Student: How does a minibinder grip a surface where aromatic side chains sit among charged ones? The target is the methyltransferase domain of rice DNA (cytosine-5)-methyltransferase DRM1A.

Target: VHRNLPDQALGPPFFYYENVALAPKGVWTTISRFLYDIYPEFVYSKYFCAAARKRGYIHNLPIKNRNYTRGVSRTARYRALGNSFQVDTVAYHLSVLRDIFPNGMNVLSLFSGIGGAEVALHRLGICMKTVVLVEISEVNMTLLRSWWDQTQTGTLIEIADVQNLTAERIELFIRRFGGFDLVIGGSPCNNLAGSNRYHRDGLEGKHSALFYHYYRILDSVKTIMASI

Starting binder: MTLADFPPAEIYEMMNDVVNDLMAFFNGDRDDDDDDDYGVTYEENKEYADDPDFHQYDAYVDGEWVGRVDVLEDDDGELDIVIFN

Tutor: It has to cover nonpolar surface without stranding charges. Here the binder's fourth strand pairs with the backbone at target F42 and Y44, while its first helix covers their rings. Every structure and outcome we discuss is computed, not measured.

Student: The first candidate has L22->V, V82->Y and F84->E. Binder L22, in the first helix, touches target F42. On the fourth strand, V82 meets target E41, V43 and Y92, and F84 meets target E41 and I63. What's the likely effect?

Tutor: A large predicted loss in binding, with no reliable placement on the target. Putting an acid beside target E41 may hurt, though any of the mutations could be responsible.

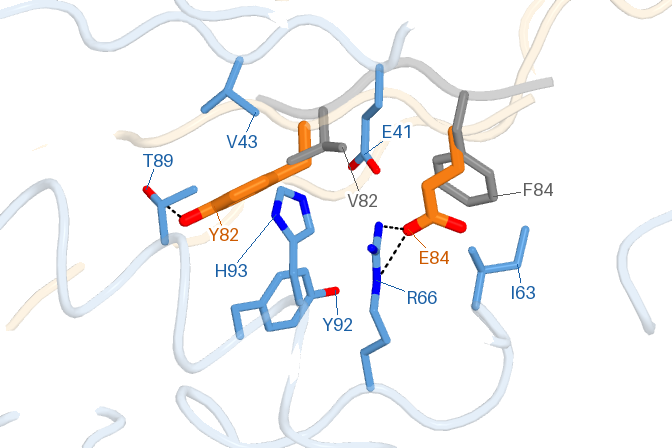
V82->Y and F84->E near target E41, V43, I63 and Y92, with old side chains gray, new ones orange and target residues blue. Only one of the repeated predictions is pictured each time, with dashes for its possible hydrogen bonds; only those that persist from model to model count as bonds in the text.

Student: Do G77->D, D80->I and N85->R outperform the start? Binder G77 shares a backbone hydrogen bond with target F48, D80 hydrogen-bonds to target S45 and T89, and N85 touches target Y39.

Tutor: No, they are predicted to perform alike. Isoleucine rests against target D88 and arginine still touches target Y39, suggesting that the aspartate's hydrogen bonds are dispensable.

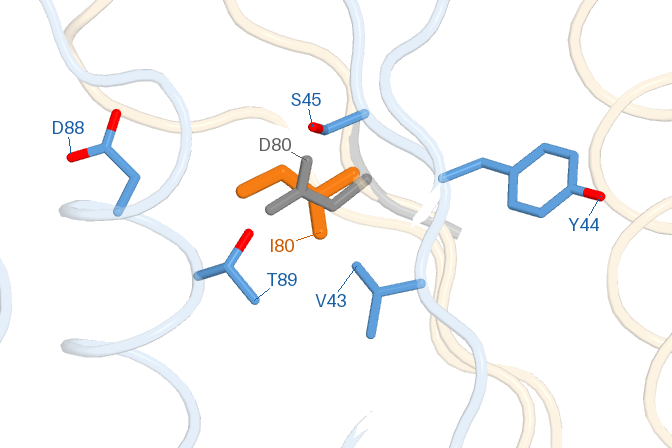
D80->I near target S45, D88 and T89.

Student: Do D53->N, D76->E and V82->S tighten predicted binding? In the binder's loops, D53 has no steady partner and D76 forms a salt bridge with target R79. Binder V82 touches target E41, V43 and Y92.

Tutor: No, modelled binding is about as tight. Glutamate pairs with target R74 and serine keeps touching target E41 and V43, so one salt bridge probably replaces another.

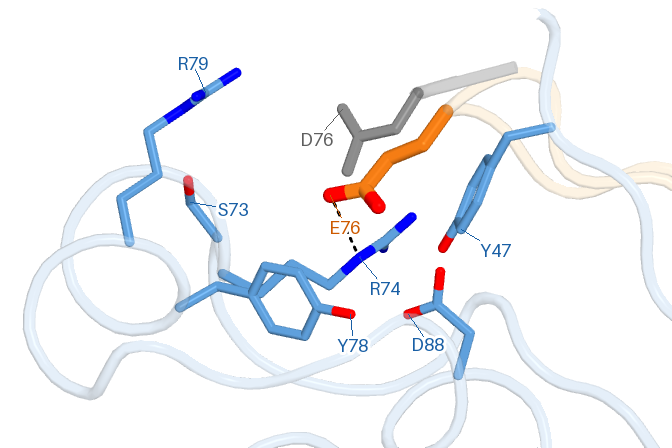
D76->E near target R74, R79 and D88.

Student: Which way does computed binding move with E10->V and D80->H? Binder E10, in the first helix, pairs with target K46, and D80 bonds to target S45 and T89.

Tutor: Slightly downward, in the prediction. Valine has no steady contact, histidine keeps the bond to target S45, and the binder shifts, losing contacts with target Y92. The missing salt bridge or the bulkier ring may be responsible.

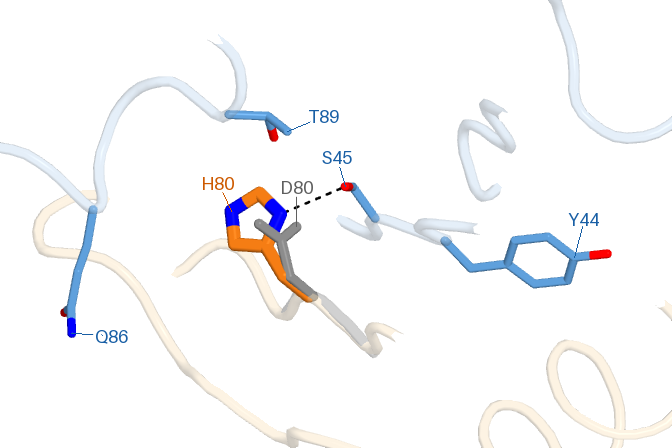
D80->H near target S45 and T89, with the old binder laid onto the new pose.

Student: Is the binder predicted to attach better after R30->W, E78->Y and F84->Q? Binder loop residue R30 grazes target L22 and K25, strand residue E78 hydrogen-bonds to target Y47, and F84 touches target E41 and I63.

Tutor: No, it is expected to attach far less well, and no dependable pose emerges. Again a failure includes a polar, nonaromatic residue at binder position 84, although the added aromatics could also interfere.

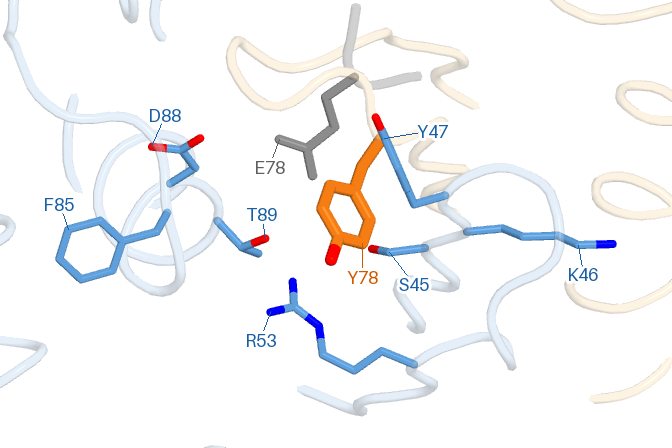
E78->Y near target Y47, F85 and D88.

Student: Does modelled binding survive D80->E and F84->I intact? The aspartate bonds to target S45 and T89, and the phenylalanine lies against target E41 and I63.

Tutor: Yes, predicted binding is about unchanged, so the start remains the best design so far. Both replacements keep those contacts, suggesting that binder position 84 can do without a ring.

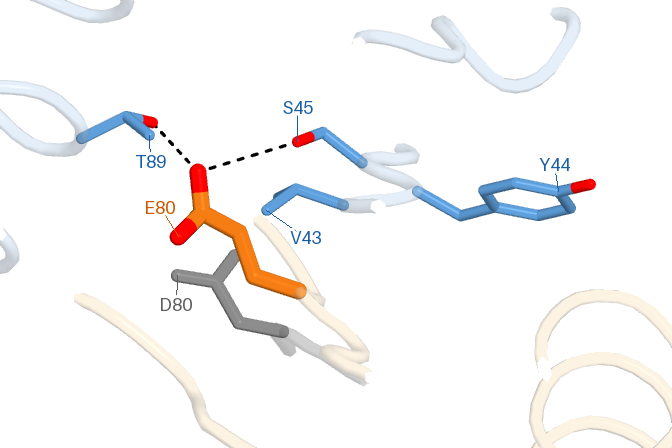
D80->E near target V43, S45 and T89.

Student: Do D29->L, D80->I and F84->Y outperform the start? Binder loop residue D29 brushes target K25, while D80 and F84 have the partners just described.

Tutor: Yes, predicted binding improves, and all three carry forward. Tyrosine keeps target E41 and I63 and adds target R66, while leucine and isoleucine make only glancing contacts. Binder D17 also gains a salt bridge to target K54. These additions may help, but no mutation is isolated.

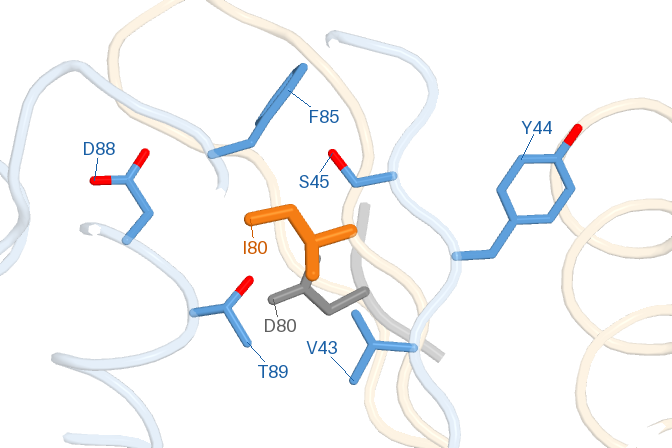
D80->I near target V43, F85, D88 and T89.

Student: With D34->Y, P52->D and I83->Y, is that design predicted to bind more tightly? In the binder's loops, D34 pairs with target K25 and P52 has no steady partner. Binder I83 meets target F42 through both backbone and side chain.

Tutor: No, far less tightly, as modelled. Neither new loop residue makes steady contact. Binder Y83 keeps the backbone bond but loses the packing, and the pose shifts, breaking binder D17's contacts with target Y44 and K54. Tyrosine may be too bulky here, though the lost loop salt bridge could matter too.

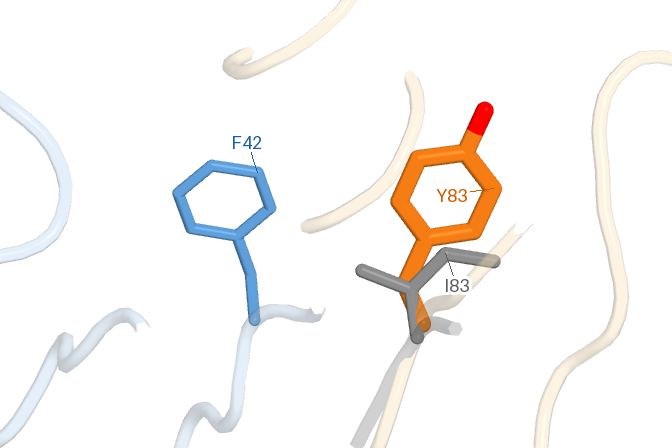
I83->Y beside target F42.

Student: Which way does expected binding go with D21->L, E73->V and I80->E? Binder D21, in the first helix, touches target F42 and pairs with target K54. Binder E73, on the third strand, has no steady partner, and I80 skims the target around S45 and T89.

Tutor: Upward, in the prediction, making this the best design so far. Leucine nestles against target A21, F42 and K54, valine grazes target R74, and glutamate hydrogen-bonds to target T89. Nonpolar packing beside the aromatic ring may outweigh the lost salt bridge, and the restored hydrogen bond may contribute.

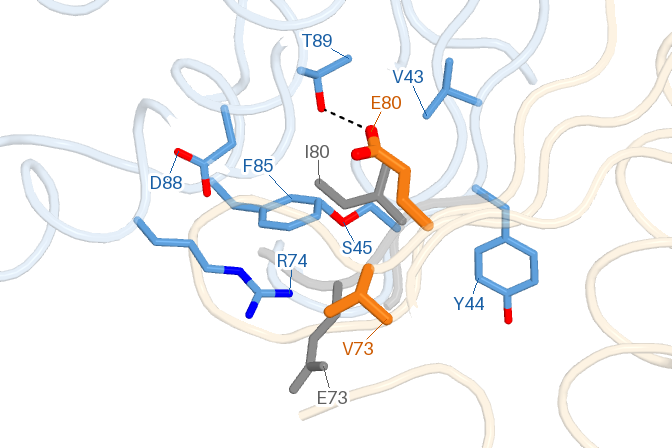
I80->E and E73->V near target V43, R74 and T89.

Student: Is it expected to attach better after L29->D and D76->S? Binder L29 now has no steady contact, and D76 sits near the like charge of target D88.

Tutor: No, computed attachment is about as before, so neither is kept. Aspartate hydrogen-bonds to target G26 and T29, and serine to target D88. These attractive-looking contacts don't explain the flat result.

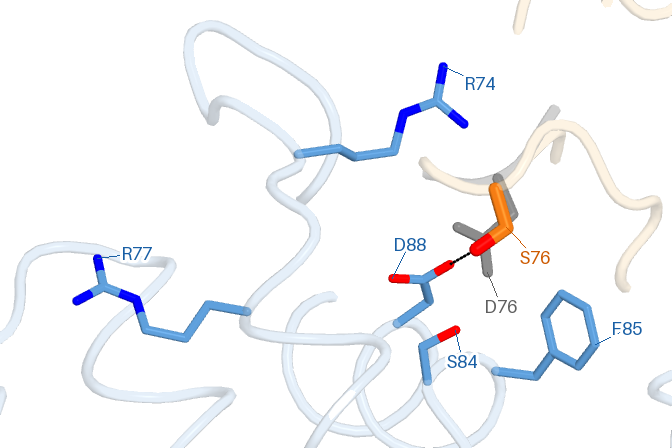
D76->S near target R74, F85 and D88.

Student: Does computed binding survive R30->I and I81->Y? Binder R30 currently lacks a steady partner, and I81 pairs with the backbone of target Y44.

Tutor: Yes, predicted binding stays level, and neither is kept. Isoleucine reaches target F42 and the backbone of target K25, while tyrosine adds packing against target Y44. However, the pose shifts and the helix loses contacts with target Y44 and K46, perhaps cancelling the gains.

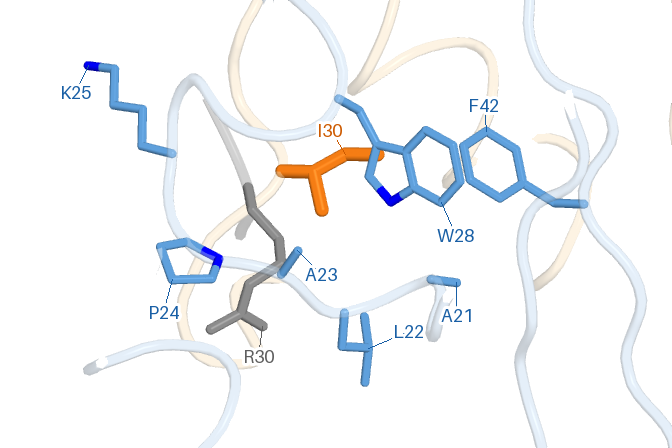
R30->I near target K25, W28 and F42.

Student: Do D31->M and Y84->I outperform the best design so far? Binder loop residue D31 has no steady contact, and Y84 touches target E41 and I63.

Tutor: Yes, slightly, by prediction, and both carry forward. Methionine settles against target L22, A23, W28 and F42, with a backbone bond to target A23. Isoleucine keeps tyrosine's partners and adds target R3. Covering more nonpolar surface plausibly helps, though the credit can't be divided.

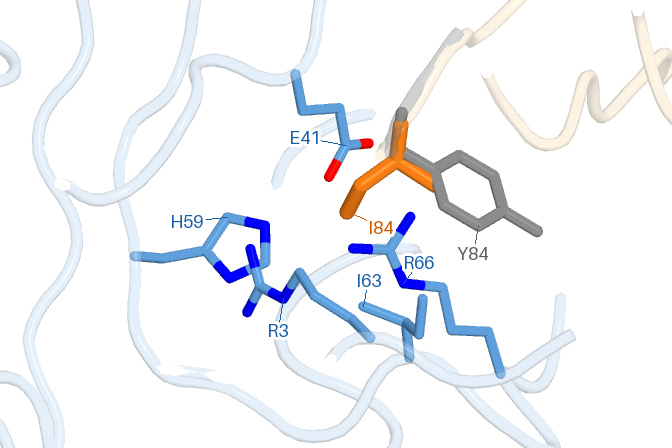
Y84->I near target R3, E41 and I63.

Student: Do D33->W, F54->I and E80->Q tighten modelled binding? Binder loop residue D33 pairs with target K54, and second-strand F54 touches target Y92. Binder E80 now bonds to target S45 and T89 and pairs with target R55.

Tutor: No, expected binding is about as tight, so none is kept. Tryptophan finds no steady partner, isoleucine makes only faint contacts, and glutamine still bonds to target S45. A new salt bridge from binder D70 to target R66 may help offset the losses.

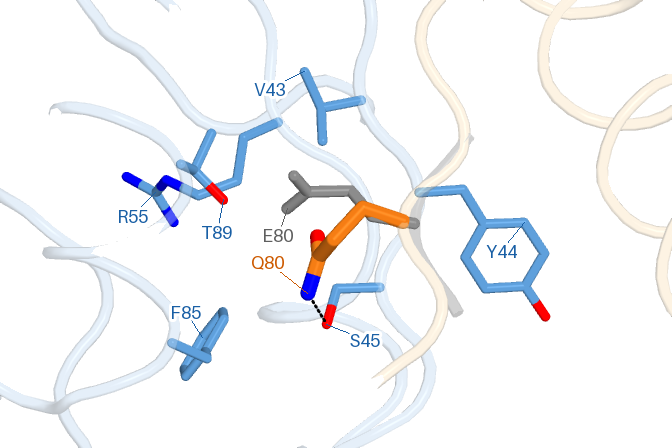
E80->Q near target S45, R55 and T89.

Student: What direction does predicted binding take with F26->M and D32->E? Binder helix residue F26 touches target Y39, and loop residue D32 brushes target L22.

Tutor: Slightly upward, as computed, and both are kept. Each retains the same partner, so local contacts don't explain the gain. A new salt bridge from binder D51 to target R70 might contribute.

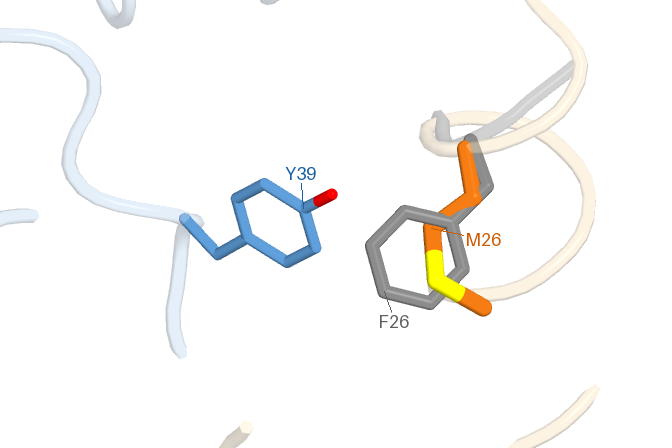
F26->M beside target Y39.

Student: Which design is best overall?

Tutor: That one, predicted to bind far better than the start. Its net mutations are D21->L, F26->M, D29->L, D31->M, D32->E, E73->V, D80->E and F84->I.

Final binder: MTLADFPPAEIYEMMNDVVNLLMAFMNGLRMEDDDDDYGVTYEENKEYADDPDFHQYDAYVDGEWVGRVDVLVDDDGELEIVIIN

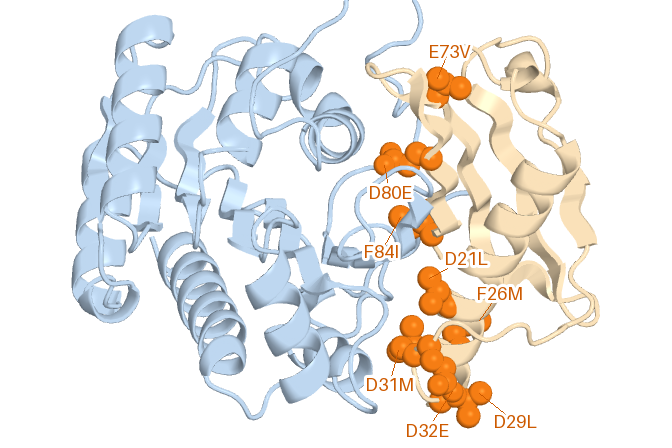
The whole final complex, with the target pale blue, the binder pale orange and side chains that differ from the start as orange spheres.

Student: So what does this target want from a binder?

Tutor: The predictions favor strand pairing surrounded by nonpolar packing. Binder I81 and I83 pair with target Y44 and F42. Binder M14, V18, L21, L22, F25 and M31 cover those rings and target W28, while binder E10 and D17 supply acids for target K46 and K54.

At binder position 84, they favor phenylalanine, tyrosine or isoleucine against target E41 and I63. Position 80 is more tolerant, with glutamate offering hydrogen bonds to target S45 and T89. They argue against glutamate or glutamine at binder position 84 and tyrosine at 78, 82 or 83, though each warning rests on a candidate carrying several mutations.